# Fitting a helical minibinder to a DUF1934 protein

A tyrosine on a loop of the target, a DUF1934 domain-containing protein, meets both helices of a 73-residue minibinder. The rest of the site spreads over neighbouring strands and loops. All structures here are computed, and every verdict on binding is a prediction from a modelled interface, not a measurement.

Target sequence: MKDIRLKIVGKQLYGFAEEEEQMEFVTEGTYHDAGDMVVLTYDETDVAGIPGCTTSLEIRGGNVRMKRHGDTVPIDTEIQFEKGKRFSGFYDTPYGAVEMEVLTDDVVNNINRAKGIGSLNIDYHISLRGLSEGRSRLNIEIL

Starting binder: NKELKEKEKKLKKELKQVFKEMKEVHEEYEEKMKGLDDEEKEELEEEKQEILAELVFQEMYLYFKLAKVKQQQ

Predicted structure:
Amino acid sequence: MKDIRLKIVGKQLYGFAEEEEQMEFVTEGTYHDAGDMVVLTYDETDVAGIPGCTTSLEIRGGNVRMKRHGDTVPIDTEIQFEKGKRFSGFYDTPYGAVEMEVLTDDVVNNINRAKGIGSLNIDYHISLRGLSEGRSRLNIEIL
Amino acid sequence: NKELKEKEKKLKKELKQVFKEMKEVHEEYEEKMKGLDDEEKEELEEEKQEILAELVFQEMYLYFKLAKVKQQQ
């Protein structure tokens, strides 16, 4: 397990929004090569009185399992990404869970496991209860 | 930068309001479900999830905007 810095770039077009939103930030995280997969972990910050969660990415080639876990809040959300696949699950909030579907358009894994550097790109669509569909792109770069 | 700090404060306030609304919805539906059988509770849970879905999208939108403002500082 190795302490790293991650550059995270998100692009999101929500069904109710006119323009694509983009954010970019750098965060402290961990890198672990578990043999059959690479695991990246980082913490989210607390916002508006809600404690932040820990995000982990379990990466096996073109398959990514993303998990959000709250230590002090009842959040335990999972999304699986694989090109051309639809994932059904729940998005947790402190006040209830919402049915979620994710259709993965693409996963591009350019992580060099020998060097522990590179990037991961995920393009996907998300819907909650079939209402308000959104398109998302996630890029994670190991710095 | 005063303008970015004020925008951050406004976005945090908007996000806090979204969470407050989620809490109010949760409490309202918990009260409605008292004494109901499993089929009736399931119907109310479907209604609750429709309301929560819209609020979660608002949360996601505000999180993105807040992250962008914080990055610009």
């Amino acid at each position: 397990m190795k302490d790293i810095r991650l550059k995270i770039v998100g692009k999101q077009l929500y069904g109710f929004a006119e323009e694509e939103e983009q954010m970019e930030f750098v965060t402290e995280g961990t890198y672990h090569d578990a043999g059959d997969m690479v695991v990246l972990t980082y913490d989210e910050t607390d916002v508006a009185g809600i404690p932040g969660c820990t995000t982990s990415l379990e990466i096996r080639g073109g398959n990514v399992r993303m998990k959000r876990h709250g230590d002090t809040v009842p959040i335990d959300t999972e999304i699986q990404f694989e090109k051309g696949k639809r994932f059904s699950g729940f998005y947790d909030t402190p006040y209830g869970a919402v049915e979620m579907e994710v259709l993965t358009d693409d996963v591009v894994n350019n992580i060099n496991r020998a060097k522990g550097i590179g990037s991961l790109n995920i393009d996907y669509h998300i819907s909650l209860r079939g209402l308000s569909e959104g398109r998302s792109r996630l890029n994670i770069e190991i710095l | 930068n005063k303008e970015l700090k004020e925008k951050e404060k406004k976005l945090k306030k908007e996000l806090k309001q979204v969470f407050k609304e989620m809490k109010e919805v949760h409490e309202e539906y918990e009260e409605k479900m008292k004494g109901l059988d499993d089929e009736e509770k399931e119907e109310l849970e479907e209604e609750k999830q429709e309301i929560l879905a819209e609020l979660v999208f608002q949360e996601m939108y505000l999180y993105f905007k807040l992250a962008k403002v914080k990055q610009q500082q």

Each round tests swaps in the binder against the baseline, the best design so far.

## The Tyr95 loop and the flanking strands

Round 1 swaps His26 to Met, Phe64 to Met and Lys68 to Gln. His26 hydrogen-bonds to the backbone of target Tyr95, Phe64 lies across target Gly10, Lys11, Gln12, Glu21 and Met23, and Lys68 grazes target Gln22 and Met23. Would these swaps change how the binder holds the target?

Prediction: Yes, it binds more weakly. Gln68 bonds to the backbone of target Glu24, but Met26 lacks the histidine's hydrogen bond and Met64 reaches only target Met23. Losing a broad aromatic face may matter, though no swap is isolated.

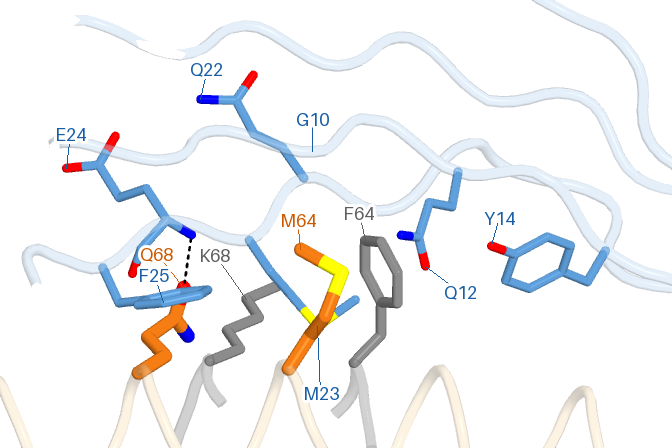
Phe64 to Met and Lys68 to Gln near target Gly10, Gln12 and Met23, with old side chains gray, new ones orange and target residues blue. The close-ups each come from a single predicted structure, whose polar contacts are dashed; the discussion ignores those that don't recur across predictions.

Round 2 concerns Met22, which rests on target Tyr95, and Val56, which sits against target Tyr91 and Leu128. Suppose Met22 goes to Ser and Val56 to Tyr. What happens to binding?

Prediction: It probably weakens sharply, and the binder can no longer be placed reliably. Tyrosine may be too large for the valine's space, although serine also removes hydrophobic surface.

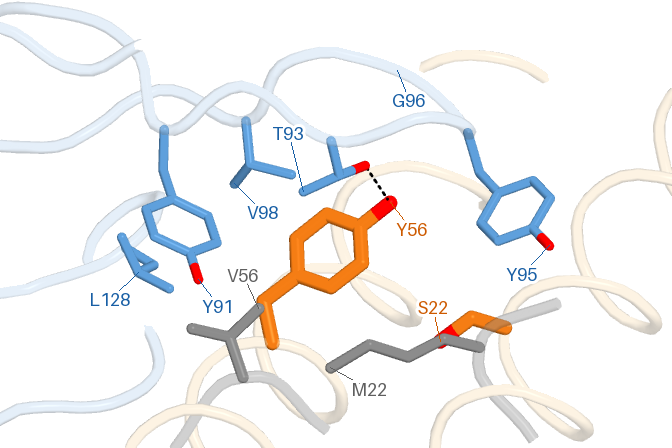
Val56 to Tyr and Met22 to Ser, with target Tyr91, Tyr95 and Leu128.

Round 3 swaps only Met22 to Tyr, again beside target Tyr95. Does this strengthen binding?

Prediction: No, binding gets weaker. The ring touches target Thr93 and Tyr95, but binder Lys48 loses its hydrogen bond to the Tyr95 backbone, and binder Glu50 its salt bridge to target Arg129. A rigid ring may shift the helices where flexible methionine adapts.

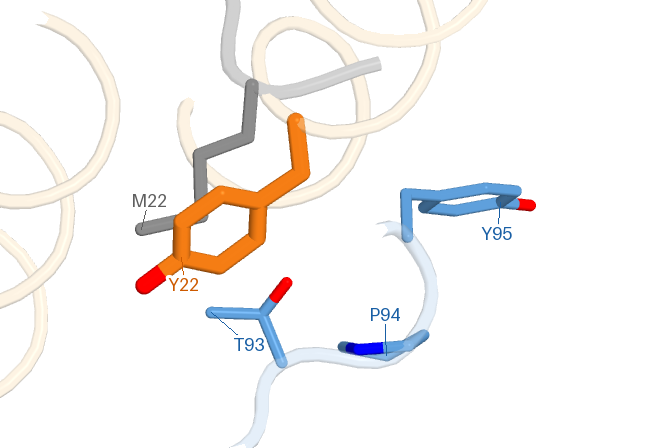
Met22 to Tyr beside target Thr93, Pro94 and Tyr95.

Round 4 swaps Lys68 to Tyr, where the lysine only brushes target Gln22 and Met23. Is binding left intact?

Prediction: Yes, essentially untouched. Tyr68 leans on target Met23, and binder Gln71 trades target Glu24 for Phe25 and Val26. Contacts at this edge seem to rearrange with little net gain.

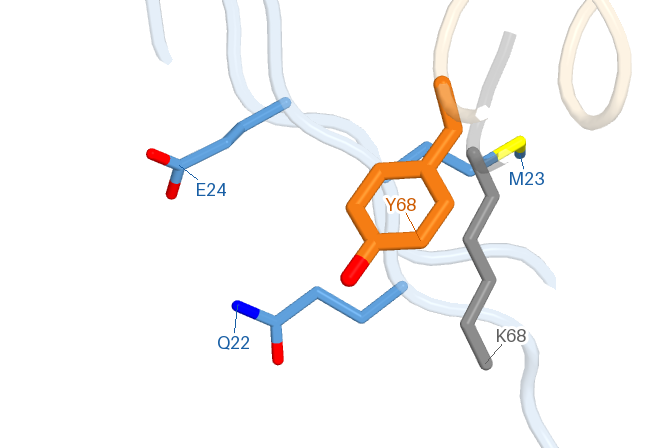
Lys68 to Tyr beside target Gln22, Met23 and Glu24.

## Around the Arg129 loop

Round 5 swaps Phe57 to Glu, replacing a ring that contacts target Tyr14, Leu128 and Ser132. Does binding go down?

Prediction: No, it stays level. Glu57 hydrogen-bonds to target Ser132, and binder Lys68 gains a salt bridge to target Glu21. Position 57 may be exposed enough for polar contacts to replace nonpolar ones.

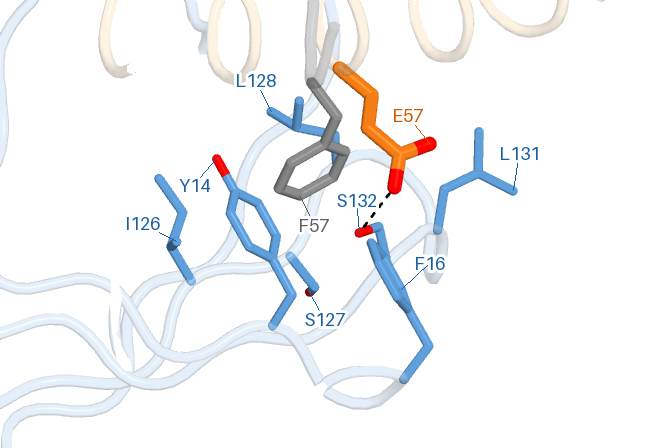
Phe57 to Glu among target Tyr14, Leu128 and Ser132.

Round 6 swaps Glu46 to Asp, shortening a side chain that forms a salt bridge with target Arg129. Which way does binding move?

Prediction: Upward, most likely. The bridge survives, while binder Gln49 gains contact with target Ala97 and Val98, and binder Phe57 with target Leu131. The shorter acid may let helix 2 settle closer. Asp46 joins the baseline.

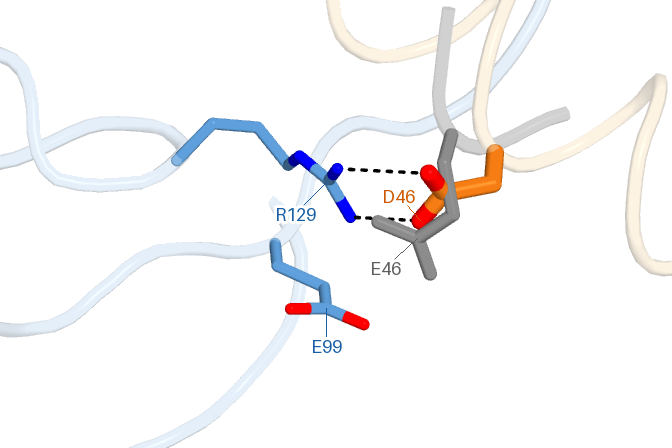
Glu46 to Asp near target Glu99 and Arg129.

Round 7 swaps Phe19 to Leu, Asp46 to Thr and Leu52 to Arg. Phe19 touches target Ala48 and Ile50, Asp46 pairs with target Arg129, and Leu52 covers target Gly96 and Val98. Would this variant bind any differently from the baseline?

Prediction: Yes, more weakly. Arg52 hydrogen-bonds to the backbone of target Tyr95 and Ala97, but Leu19 leaves the ring's partners behind. Thr46 offers target Arg129 only a hydrogen bond, and binder Glu50 loses its bridge too. Together these losses plausibly outweigh the new bonds.

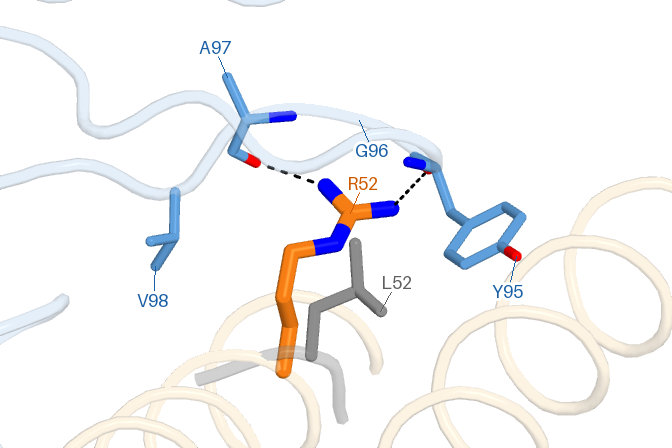
Leu52 to Arg along target Tyr95, Gly96, Ala97 and Val98.

## Tyr91, Tyr95 and the rim

Round 8 involves Leu15, Met22 and Met60, which touch target Ala48, Tyr95 and Tyr91 respectively. Suppose Leu15 goes to Phe, Met22 to Leu and Met60 to Glu. How does binding respond?

Prediction: It probably weakens. Phe15 moves onto target Ile50 and Val73, and Leu22 stays on target Tyr95. Glu60 forms a salt bridge with target Arg68 and hydrogen bonds with target Tyr14 and Tyr91. Burying a charge may cost more than those bonds repay, but either other swap could be responsible.

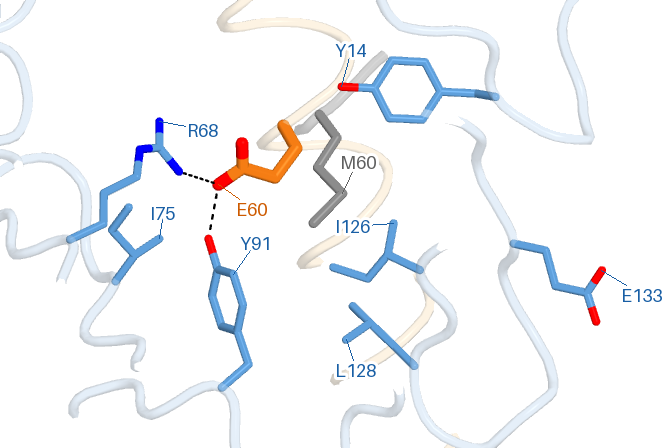
Met60 to Glu among target Tyr14, Arg68 and Tyr91.

Round 9 swaps Lys48 to Phe, where the lysine hydrogen-bonds to the backbone of target Tyr95. Does that tighten binding?

Prediction: No, binding gets weaker. Phe48 hardly reaches the tyrosine, and binder Gln49 loses its contacts with target Ala97, Val98 and Glu99. A ring with no hydrogen-bond donor probably suits this exposed backbone poorly.

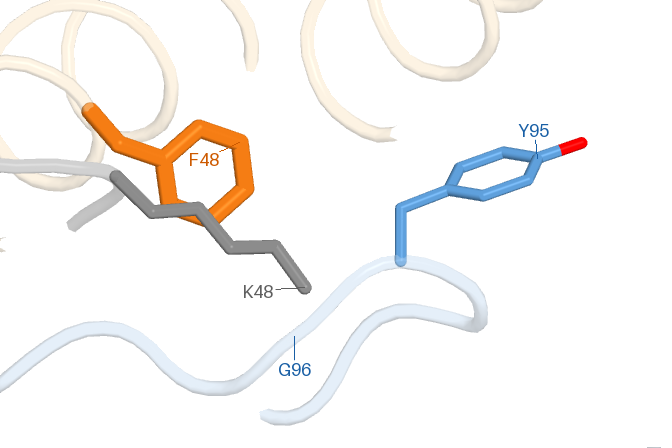
Lys48 to Phe near target Tyr95 and Gly96.

Round 10 swaps Lys65 to Arg, at a position with no lasting target contact. Does binding hold up?

Prediction: Yes, it is essentially unchanged. Arg65 just brushes target Glu21. Exchanging one positive side chain for another at the rim apparently matters little.

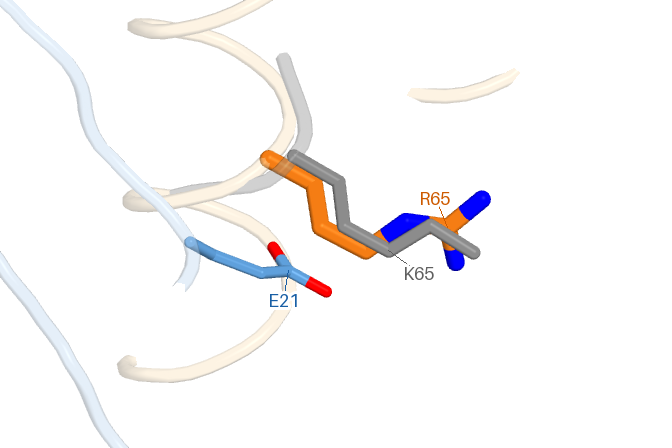
Lys65 to Arg near target Glu21.

Round 11 swaps Lys23 to Ile, replacing a long side chain that lies against target Tyr95. Does binding drop?

Prediction: Yes, it goes down. Ile23 still touches the tyrosine, so the contacts do not explain the loss. Possibly a long, positively charged side chain suits the aromatic ring better than a short, branched one.

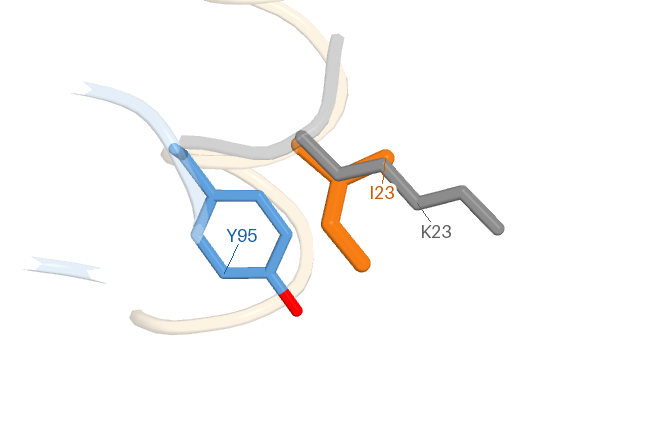
Lys23 to Ile against target Tyr95.

## The central face of helix 2

Round 12 swaps Gln49 to Tyr. The glutamine touches target Ala97, Val98 and Arg129 and hydrogen-bonds to the backbone of target Glu99. In which direction does binding go?

Prediction: Downward, most likely. Tyr49 covers similar ground but makes no backbone bond. Binder His26 also loses its bond to target Tyr95, and binder Glu50 its bridge to target Arg129. This strand edge seems to favor a slim amide over a bulky ring.

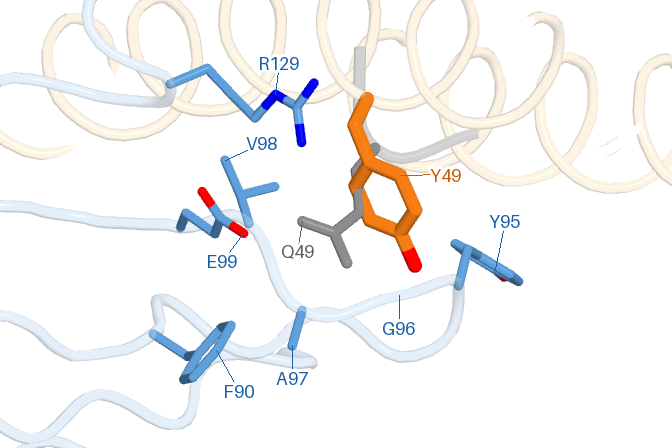
Gln49 to Tyr beside target Ala97, Val98, Glu99 and Arg129.

Round 13 swaps Glu50 to Gln, Val56 to Arg and Lys68 to Leu. Glu50 pairs with target Arg129, Val56 nestles against target Tyr91 and Leu128, and Lys68 skims the target from Glu19 to Met23. Would binding differ from the baseline's?

Prediction: Yes, it is far weaker, and no dependable bound arrangement emerges. As in round 2, a large residue replaces Val56, which suggests crowding there. Neither round tests that swap alone, and this one also removes an acid facing target Arg129.

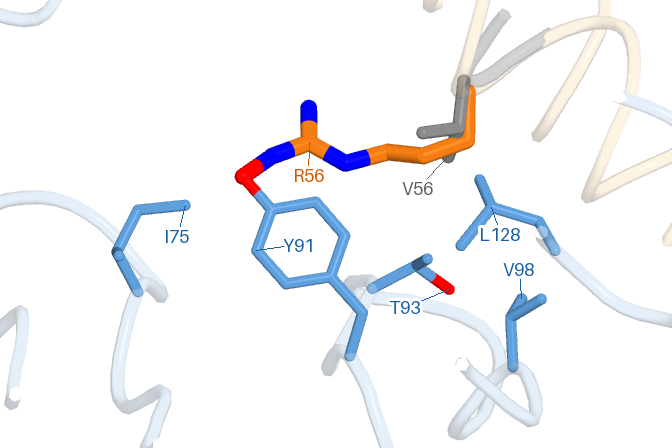
Val56 to Arg among target Tyr91, Val98 and Leu128.

Round 14 concerns Met60, which leans on target Tyr91. Suppose Met60 goes to Tyr. What becomes of binding?

Prediction: It probably weakens. Tyr60 finds no stable partner on the target, though binder Tyr61 picks up target Glu21. The ring likely cannot follow methionine's flexible path to target Tyr91.

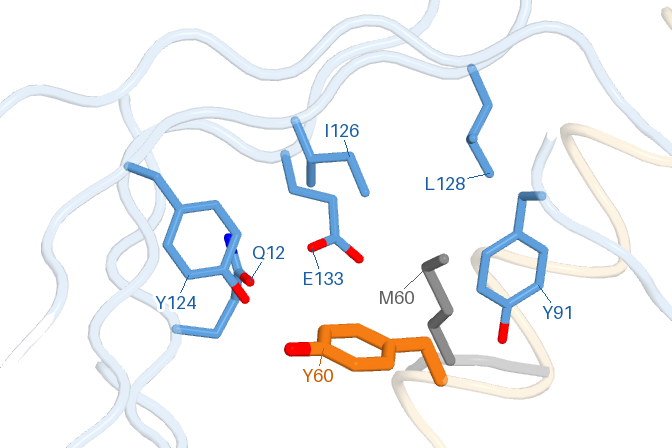
Met60 to Tyr near target Tyr91, Ile126 and Leu128.

Round 15 swaps Glu50 to Asp, Phe57 to Met and Ala67 to Thr. Glu50 bridges to target Arg129, Phe57 now touches target Leu128, Leu131, Ser132 and Glu133, and Ala67 meets target Met23. Does this set strengthen binding?

Prediction: Yes, it does. Asp50 keeps the bridge, Met57 contacts target Tyr14, Phe16, Leu128 and Ser132, and Thr67 extends to target Phe25. Binder Glu8 and Lys12 also bond to the backbone of target Ala48. The shorter acid echoes round 6, but the credit cannot be divided. All three swaps enter the baseline.

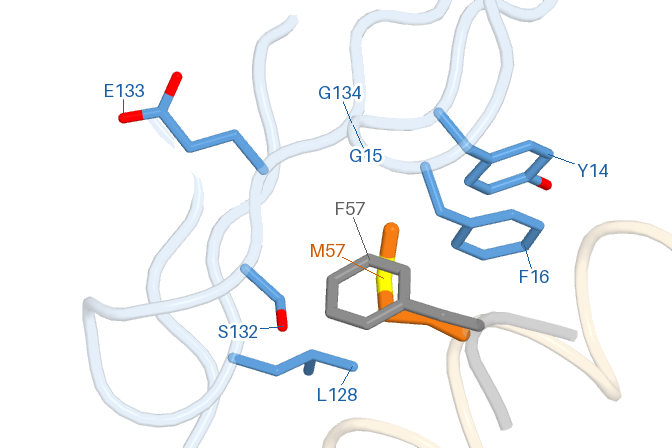
Phe57 to Met among target Tyr14, Phe16, Leu128 and Ser132.

## Polar contacts at the two loops

Round 16 swaps Lys23 to Arg and Asp46 to Asn. The lysine rests on target Tyr95, and the aspartate pairs with target Arg129. Is binding preserved?

Prediction: Yes, essentially untouched. Arg23 stays on the tyrosine, while position 46 exchanges its salt bridge for a hydrogen bond involving the backbone. With binder Asp50 still paired to target Arg129, a second charge may be dispensable, unless the two swaps offset each other.

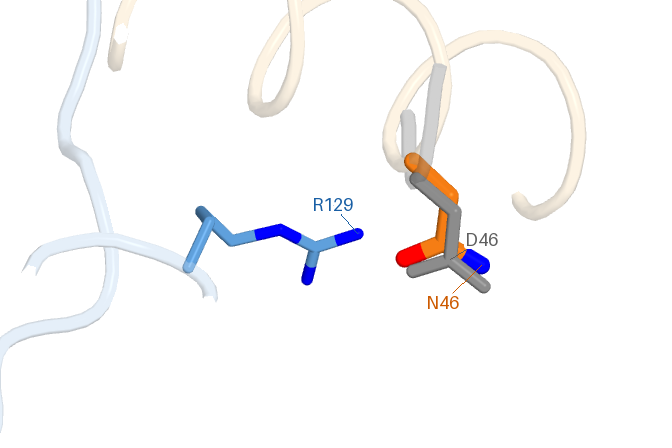
Asp46 to Asn beside target Arg129.

Round 17 swaps Glu45 to Gly and Leu52 to Arg. Glu45 has no persistent target contact, and Leu52 lies over target Gly96 and Val98. Does binding fall?

Prediction: No, it goes up instead. Gly45 stays clear of the target. Arg52 keeps the leucine's contacts and hydrogen-bonds to the backbone of target Tyr95 and Ala97, although binder Glu8 and Lys12 release target Ala48. Arginine probably fits because its stem covers nonpolar surface while its tip reaches carbonyl oxygens. It makes the same bonds in round 7, which hints that the accompanying swaps cause that loss, but it is never tested alone. Both swaps are carried forward.

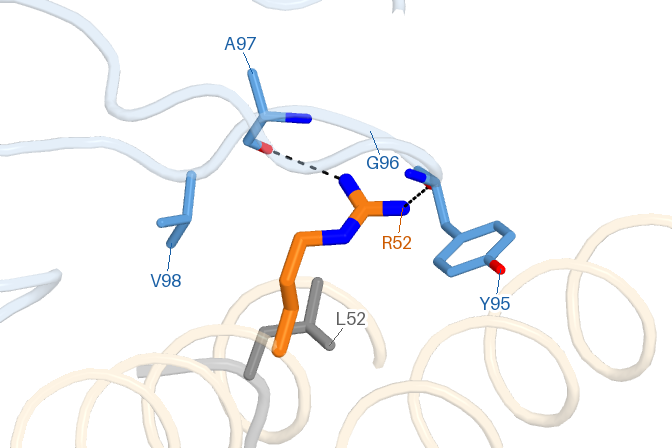
Leu52 to Arg over target Tyr95, Gly96, Ala97 and Val98.

Round 18 swaps Met57 to Ser. In this baseline the methionine touches target Leu128, Leu131, Ser132 and Glu133. Which way does binding shift?

Prediction: Probably nowhere; it stays flat. Ser57 hydrogen-bonds to target Glu133. As in round 5, a polar contact seems to compensate for lost packing. The baseline keeps Met57.

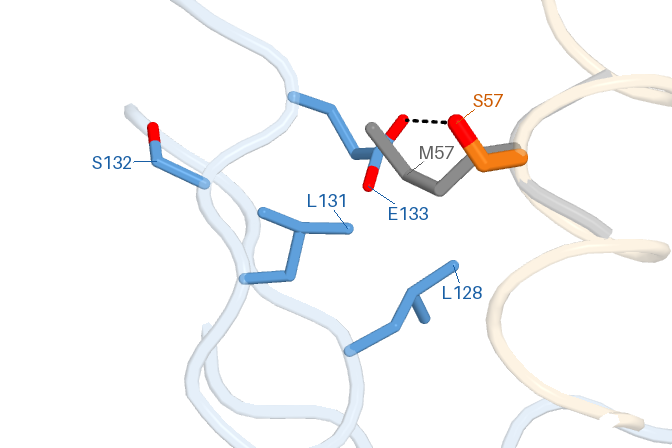
Met57 to Ser near target Leu128, Leu131, Ser132 and Glu133.

## What the target wants

The best design comes from round 17 and carries Gly45, Asp46, Asp50, Arg52, Met57 and Thr67. It is predicted to bind far better than the start, with a confidently modelled interface.

Final binder: NKELKEKEKKLKKELKQVFKEMKEVHEEYEEKMKGLDDEEKEELGDEKQDIRAELVMQEMYLYFKLTKVKQQQ

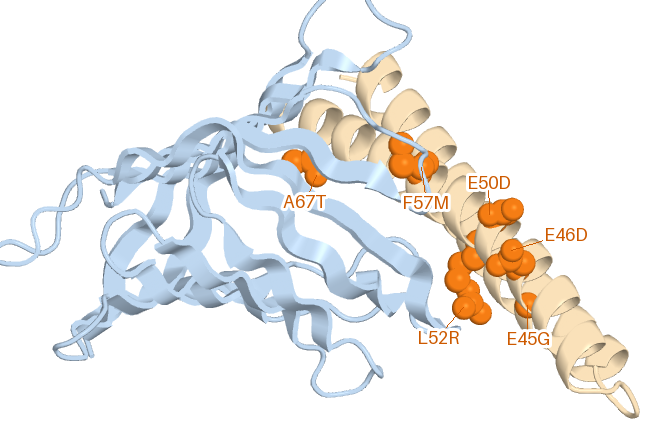
The final complex, with the target pale blue, the binder pale orange and side chains that differ from the start as orange spheres.

The predictions favor a compact hydrophobic centre on helix 2, with binder Val56 against target Tyr91, Val98 and Leu128, and flexible Met60 beside it. Large residues at 56 accompany both of the steepest predicted losses, and tyrosine at 60 also fares worse.

Around that centre, they favor polar side chains matched to their partners. Short acids at binder positions 46 and 50 face target Arg129, though asparagine seems tolerable at 46. Binder Gln49 and Arg52 donate hydrogen bonds to the target backbone around Tyr95 and Ala97. The Tyr95 ring itself appears best served by methionine at 22 and lysine or arginine at 23. Binder Phe19 and Phe64 cover the flanks and look worth keeping, though they are only replaced alongside other swaps.

Binder positions 57, 65 and 68 tolerate the single swaps tried. The predictions argue against aromatic rings at 22, 48, 49 and 60, against isoleucine at 23, and against added bulk that displaces existing hydrogen bonds and salt bridges.